The starting design was a 125-residue nanobody that sat across an N-terminal loop and the neighbouring helices of its target, a bacterial addiction module antidote protein of the HigA family.

Target sequence: MTDAPVTIGMRPPHPGVFIREEVLEPLDLSVAQAADALGVRRATLSDLVNGKAALSPEMALRIEKAFGMSMDTLLKMQAWFDACAMRDRSDQIAVKRFVPKASAQS

Starting nanobody: QVQLVESGGGLVQAGGSLRLSCAASGSTSSIILYGWYRQAPGKQRELVAAIGGKSTISYADSVKGRFTISRGNAKNTVYLQMNSLSVEDTAVYYCAAITEIPESNYLYESDFDYWGQGTQVTVSS

The two are predicted to dock like this:
């Protein structure tokens, strides 16, 4: 039998928290200053960077335009975050694999 | 397209410290996270640390408390600070990056689609 490879668990980052940590903080920007640069309400950005709201495609584009962080990368990160959260709840979703009728009567 | 170049490897006495650097170039905005792998002679390559953002960090149990992964002020640089080194840490260390969504909450070698050439770390007793 083959041994399982050594690996580590990692929870995906919330894309809003990633934006605060890797974009806003290195630029020494407050949420208010960043919201102004993005052309959005401060409350909207605050919810995002505190992990309370999902990253929208429009916001991802604004961040790419203003700060140079890839919109595509941020949206992939949002998808990874959502997928892992849903996998944690898998047992709460009572759905069975659809099985087609392969031997239909003729 | 991403290129990763490691530096900082070398010979160090047991109990010593060493800091590895990884410089990324090319389409670096596509990188979701970085990892440091190591491969000792005759062993499987193992992930020792991974970083997405400064609060999104994971370590293998074998290096917790001794190794620290971080991102540099230059956004395309990742470091691995290795303290309290022992002979068992002797390996080629690889920087690696993920640009596509992993399929699970665990990071597998196949999730990393860009790799550096490796830098040798040798710990003498």
């Amino acid at each position: 039998m083959t041994d399982a490879p050594v690996t580590i668990g990692m929870r995906p980052p919330h894309p809003g928290v990633f934006i605060r940590e890797e974009v806003l903080e290195p630029l020494d920007l407050s949420v208010a200053q960043a919201a102004d640069a993005l052309g959005v309400r401060r409350a909207t950005l605050s919810d995002l960077v505190n992990g309370k709201a999902a990253l929208s495609p429009e916001m991802a584009l604004r961040i790419e335009k203003a700060f140079g962080m890839s919109m595509d990368t941020l949206l992939k990160m949002q998808a990874w975050f959502d997928a892992c959260a849903m996998r944690d709840r898998s047992d709460q979703i009572a759905v069975k694999r659809f099985v087609p009728k392969a031997s239909a009567q003729s | 397209q991403v290129q990763l170049v490691e530096s900082g490897g070398g010979l160090v006495q047991a109990g010593g410290s060493l800091r590895l650097s990884c410089a990324a170039s090319g389409s670096t905005s596509s990188i979701i996270l970085y990892g440091w792998y190591r491969q000792a002679p005759g062993k499987q390559r193992e992930l020792v640390a991974a970083i997405g953002g400064k609060s999104t960090i994971s370590y293998a149990d074998s290096v917790k408390g001794r190794f620290t992964i971080s991102r540099g002020n230059a956004k395309n640089t990742v470091y691995l600070q290795m303290n309290s080194l022992s002979v068992e840490d002797t390996a080629v260390y690889y920087c690696a990056a993920i640009t596509e969504i992993p399929e699970s909450n665990y990071l597998y070698e196949s999730d990393f689609d860009y790799w550096g050439q490796g830098t040798q770390v040798t710990v003498s007793s």

All structures and effects on binding described here were computed, not measured. Numbering runs sequentially along each chain, without an antibody scheme.

CDR3 lay along the target's loop, where the binder's Asn105 and Leu107 paired backbone to backbone with Met10 and Ile8. The binder's Ile32, Leu33, Ile101 and Pro102 gathered around target Trp80. On the polar side, Lys54 and Ser55 of CDR2 and framework Arg71 engaged the target's acidic Glu21, Glu22 and Glu25.

Round 1 combined T56I and Y59M in CDR2, and predicted affinity stayed about level. Thr56 had rested against target Met10 and Pro13, whereas isoleucine found no lasting partner, and position 59 only grazed target Ile8 either way. The nanobody shifted, bringing its Ile57 against target Met10 and Arg11 but losing CDR1 contacts, apparently an even trade. The starting design remained the running best.

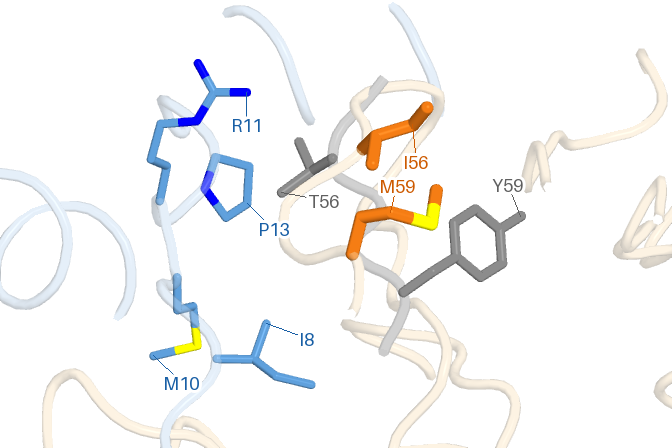
T56I and Y59M, with old side chains gray, new ones orange, and target Ile8, Met10, Arg11 and Pro13 blue. Dashes in these pictures mark polar contacts in a single prediction; the text goes by what most predictions agree on, which may be fewer bonds.

Round 2, S104V with N105Y in CDR3, made little difference to the prediction and was set aside. Position 104 was peripheral before and after. Tyr105 preserved asparagine's contacts with target Met10, Cys84 and Asp88, and added hydrogen bonds to the target backbone without evident benefit.

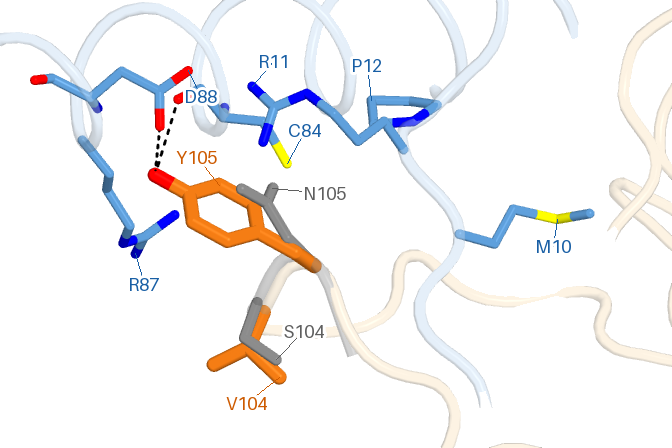
S104V and N105Y near target Met10, Cys84, Arg87 and Asp88.

In round 3, S30H, G53K and S55R together were predicted to weaken binding greatly. Ser30 had skimmed target Thr73, Gly53 had lain close to target Phe18, Glu21 and Glu22, and Ser55 had hydrogen-bonded to that same Glu21. The variant could not be placed reliably. Long cationic side chains may have crowded the acidic helix despite their complementary charge, but no single change could be blamed.

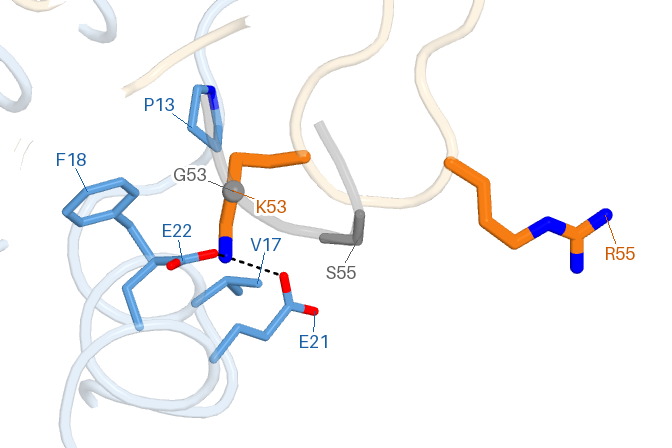
G53K and S55R beside target Phe18, Glu21 and Glu22.

Round 4 tried I32K alone, and predicted affinity fell sharply. This CDR1 isoleucine had leaned on target Trp80, and with lysine no dependable binding arrangement emerged. The likely cost was putting a charge, which prefers water, into a hydrophobic part of the interface.

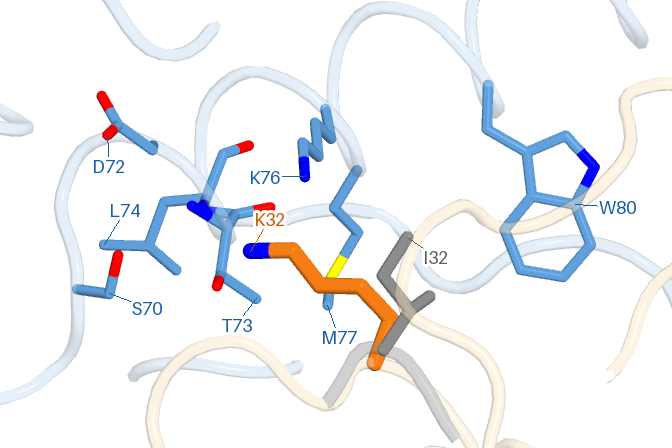
I32K laid onto the earlier design's pose, near target Thr73, Lys76, Met77 and Trp80.

With I31T, G53H and Y106M, round 5 came out behind in the prediction. Ile31 had brushed target Thr73 and Tyr106 had covered target Gly9, but the new placement was too uncertain to interpret. As in round 3, Gly53 had been enlarged, which suggested limited room there without proving it.

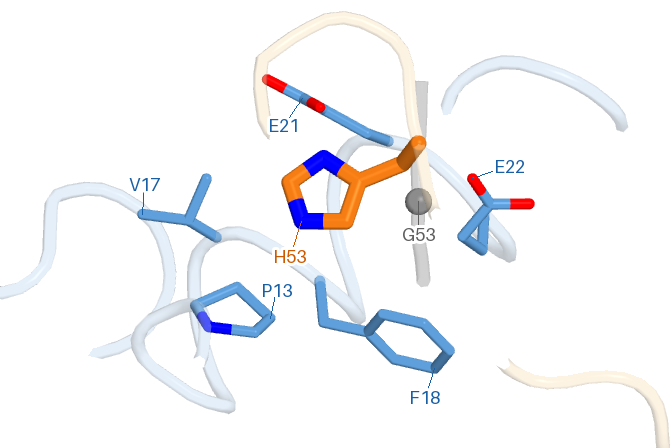
G53H beside target Pro13, Phe18, Glu21 and Glu22.

The round 6 variant, I101V, was predicted to bind more tightly and became the running best. Valine, one carbon smaller, kept this CDR3 position against target Lys76 and Trp80. The binder's Ser104 gained a backbone hydrogen bond to Trp80, while its Lys54 lost one to target Glu22. Perhaps the smaller branched side chain let CDR3 settle more comfortably against the helix.

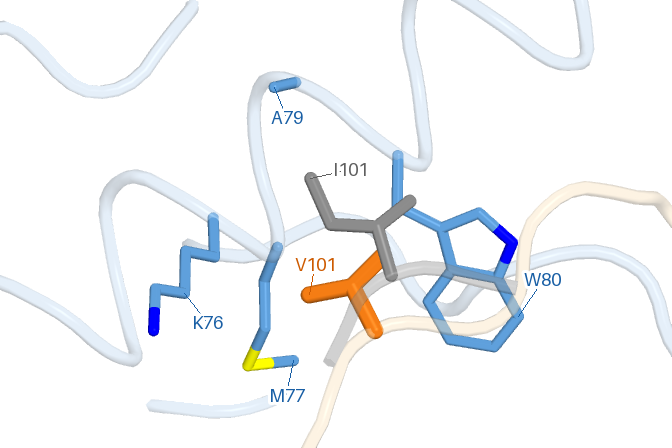
I101V against target Lys76, Met77, Ala79 and Trp80.

Round 7 tested N105Y by itself, and predicted binding hardly moved. The ring lay along target Gly9, Met10 and Arg11, where asparagine had reached to Cys84. Backbone pairing with Met10 survived, as it can with many side chains. Asn105 stayed.

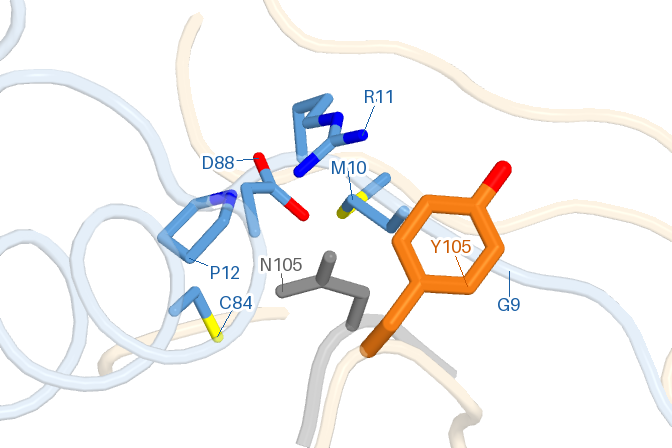
N105Y among target Gly9, Met10, Arg11 and Cys84.

Y106H, in round 8, was expected neither to help nor to hurt and was not kept. Histidine still covered target Gly9 but gave up tyrosine's contact with target Thr7, and the binder's Leu107 lost its backbone hydrogen bond to that threonine. Those contacts seemed dispensable.

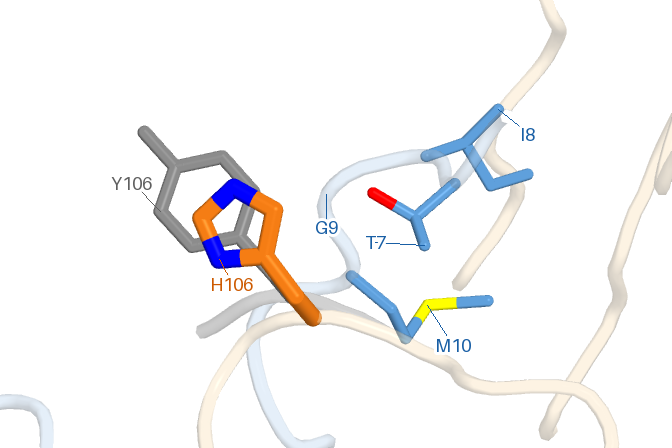
Y106H along target Thr7, Ile8, Gly9 and Met10.

Round 9 paired S58N with Y108R and was predicted to bind more weakly. Asn58 kept serine's hydrogen bond to the backbone of target Gly9 but leaned on target Ile8 instead of Met10. Arg108 lost tyrosine's hold on target Thr7, and the bond from the binder's Leu107 to Thr7 went too. Either change could have been responsible.

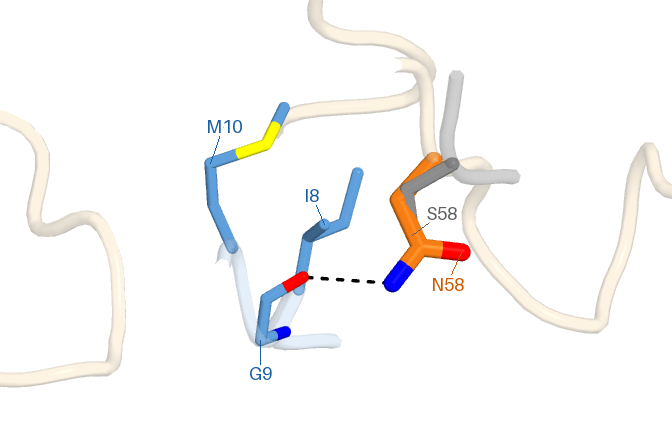
S58N next to target Ile8, Gly9 and Met10.

In round 10, A50L was predicted to strengthen binding and was carried forward. This CDR2 alanine had reached only target Met10, while leucine spanned both Ile8 and Met10. The nanobody moved, gaining contacts with target Val6, Pro13 and Arg87 but losing its salt bridge to Lys76 and backbone hydrogen bonds to Trp80 and Met10. Broader hydrophobic contact plausibly outweighed those polar losses.

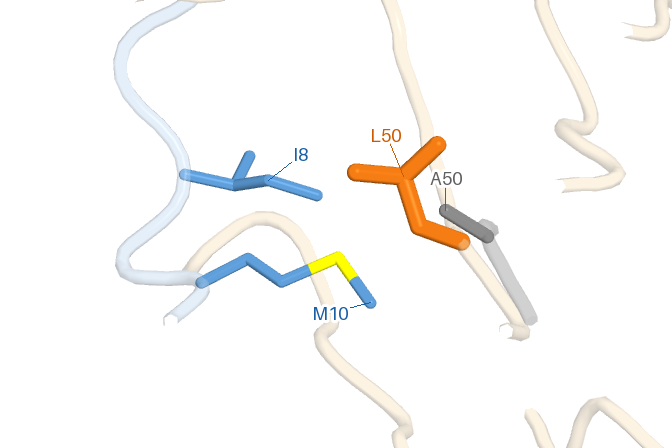
A50L facing target Ile8 and Met10.

Round 11 brought G52A and S58A, and predicted affinity rose, making this the running best. Ala52 sat against target Pro13, which glycine had scarcely reached. Ala58 gave up the hydrogen bond to target Gly9 but stayed on Met10, and the binder's Ser104 regained its bond to target Trp80. Both methyl groups met nonpolar surfaces, a reasonable source of the gain, though their contributions could not be separated.

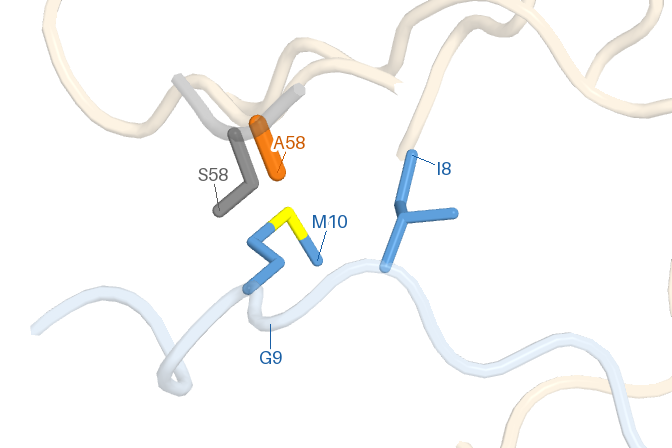
S58A next to target Ile8, Gly9 and Met10.

Round 12 combined I32V, L50A and I98T, came out ahead in the prediction, and became the running best. Ile32 had by now been resting on target Met77, which valine only skimmed. Returning to Ala50 dropped its contact with target Ile8 and kept Met10, while position 98 had no persistent target contact in either form. The binder's Asn105 recovered its backbone pairing with Met10 and bonded to target Trp80, and its Tyr106 settled on target Gly9. Since the changed residues gained no firm contact themselves, the benefit may have come indirectly, through better seating of CDR3.

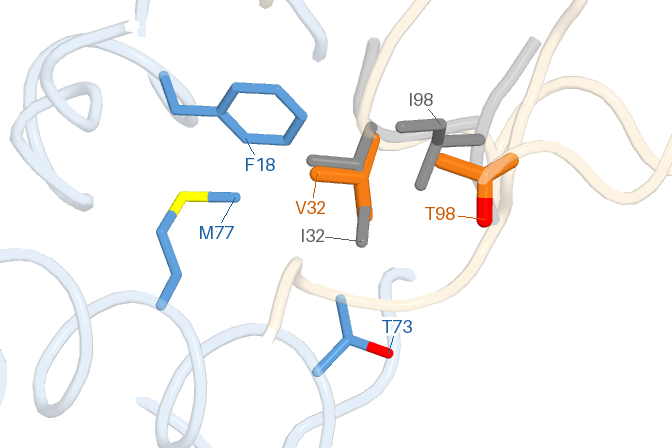
I32V and I98T with target Phe18, Thr73 and Met77.

N105R, in round 13, left predicted affinity about where it was and was not adopted. Arginine retained the contacts with target Met10 and Cys84, exchanging the hydrogen bond to Trp80 for a salt bridge with target Asp88. Elsewhere, framework Lys75 left target Pro26. As with tyrosine, the backbone pairing seemed to matter more than the side chain.

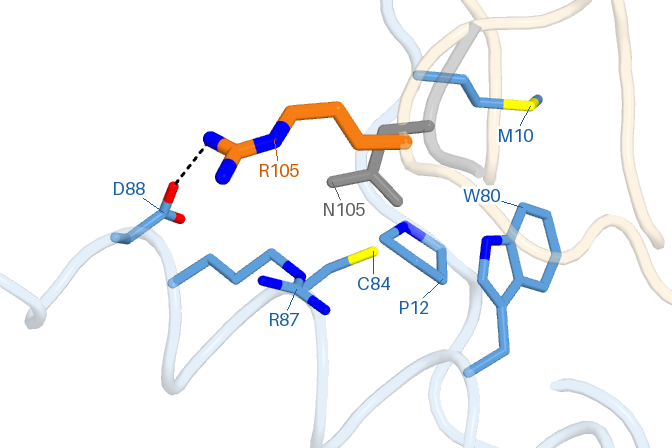
N105R among target Met10, Trp80, Cys84 and Asp88.

Round 14 tried K54A, which finished level in the prediction. Alanine lost the salt bridge to target Glu25 but kept both the backbone hydrogen bond and the close contact with target Glu21. The ion pair apparently added little, as is common where water competes for the charges. The running best kept its lysine.

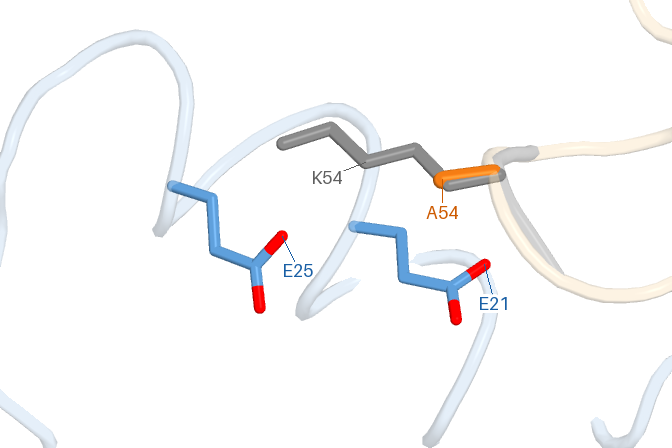
K54A opposite target Glu21 and Glu25.

In round 15, Y108R alone had no clear effect on predicted binding and was left out. Arginine only brushed target Thr7, where tyrosine had rested, and the binder's Ala60 picked up target Ile8. This pointed toward S58N as the liability in round 9, although the surrounding design had since changed.

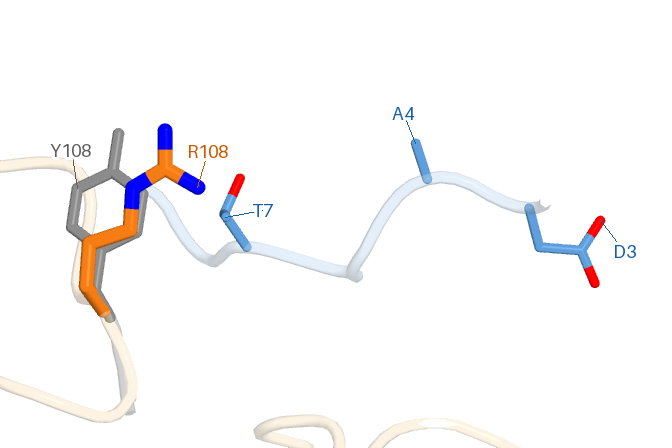
Y108R near target Asp3, Ala4 and Thr7.

Predicted affinity held steady with Y106E in round 16, so the running best stood. Glutamate lost the ring's contact with target Gly9 and merely grazed Thr7 and Ile8, while the binder's Ala60 again met Ile8. An aromatic residue did not appear necessary here.

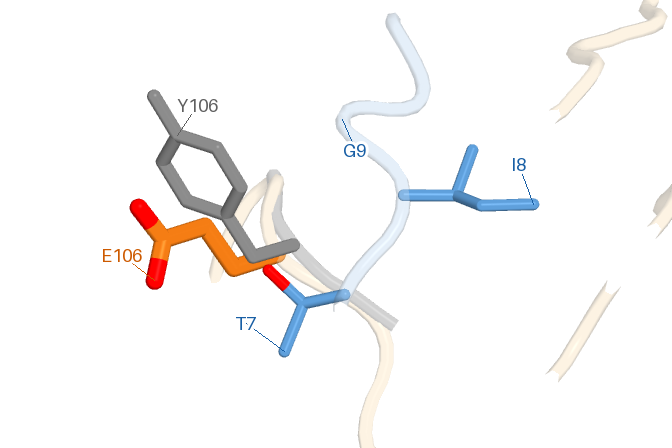
Y106E along target Thr7, Ile8 and Gly9.

Round 17 combined K54P, A58S and Y106R, and was predicted to bind far more weakly. Ser58 restored the hydrogen bond to target Gly9, and Arg106 exchanged tyrosine's contact with Gly9 for Thr7 and Ile8, hydrogen-bonding to the threonine. Pro54, however, lost the backbone bond to target Glu21 and the salt bridge to Glu25. The binder's Ser55 also lost its backbone bond to Glu21, its Ala52 left target Pro13, and its Asn105 let go of target Trp80. Proline lacks an amide hydrogen and restricts the backbone, so it could have distorted CDR2 where alanine had not, but it was never tested alone.

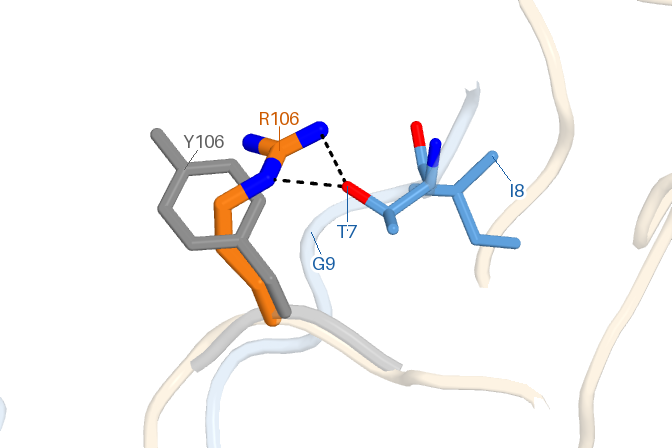
Y106R along target Thr7, Ile8 and Gly9.

S110D, in round 18, was predicted to be neutral and was not retained. Neither serine nor aspartate at this CDR3 position held a contact with the target, so the added charge had no evident partner.

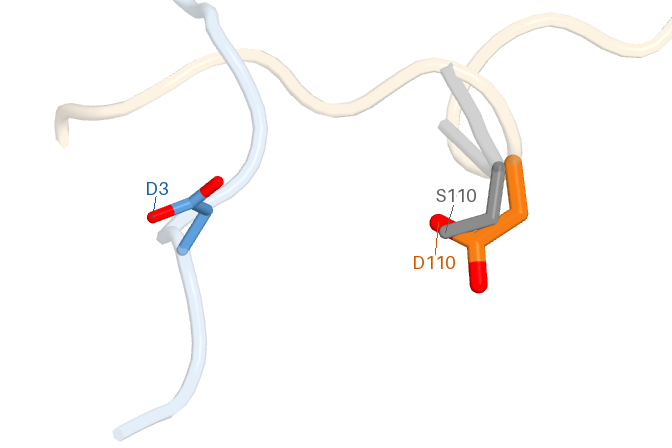
S110D shown with target Asp3.

Round 19 tried A58G, which was expected to hurt binding and was dropped. Alanine's methyl group had pressed against target Met10, whereas glycine made only glancing contact with Ile8 and Met10. Losing that small nonpolar contact, perhaps with added backbone flexibility, would account for the result.

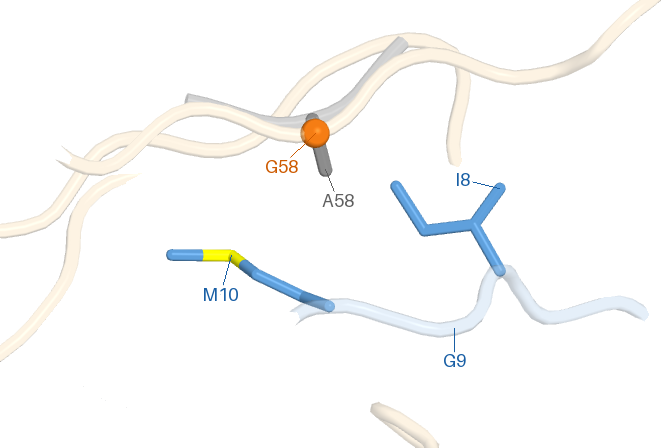
A58G next to target Ile8, Gly9 and Met10.

The best design overall was the one from round 12, carrying I32V, G52A, S58A, I98T and I101V. It came out far ahead of the start in the prediction, with a confidently modelled interface.

Final nanobody: QVQLVESGGGLVQAGGSLRLSCAASGSTSSIVLYGWYRQAPGKQRELVAAIAGKSTIAYADSVKGRFTISRGNAKNTVYLQMNSLSVEDTAVYYCAATTEVPESNYLYESDFDYWGQGTQVTVSS

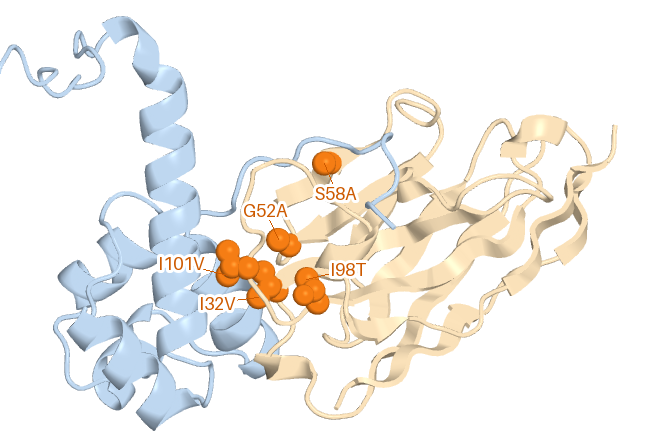
The final complex, with the target pale blue, the binder pale orange, and side chains that differ from the start as orange spheres.

Taken together, the predictions favored a binder that held three parts of this target. Along the N-terminal loop, they favored backbone pairing from binder positions 105 and 107, with the binder's Leu33, Ala50, Thr56, Ala58 and Leu107 surrounding target Met10. Alanine suited position 58 and, in the same step, position 52 against target Pro13. Leucine at 50 helped in one setting but was not required. At the helix bearing target Trp80, they favored compact nonpolar residues, notably the binder's Val101 and Pro102, with valine or isoleucine nearby at 32. At the acidic helix, they favored a CDR2 backbone free to hydrogen-bond from positions 53 to 55 to target Glu21 and Glu22, with the binder's Ser55 hydroxyl and Arg71 alongside.

Binder positions 105, 106, 108 and 110 tolerated quite different side chains, and new charges there brought no predicted gain. The predictions argued against lysine at 32 and glycine at 58 and, less certainly because these came with other changes, against bulky residues at 53, proline at 54 and asparagine at 58.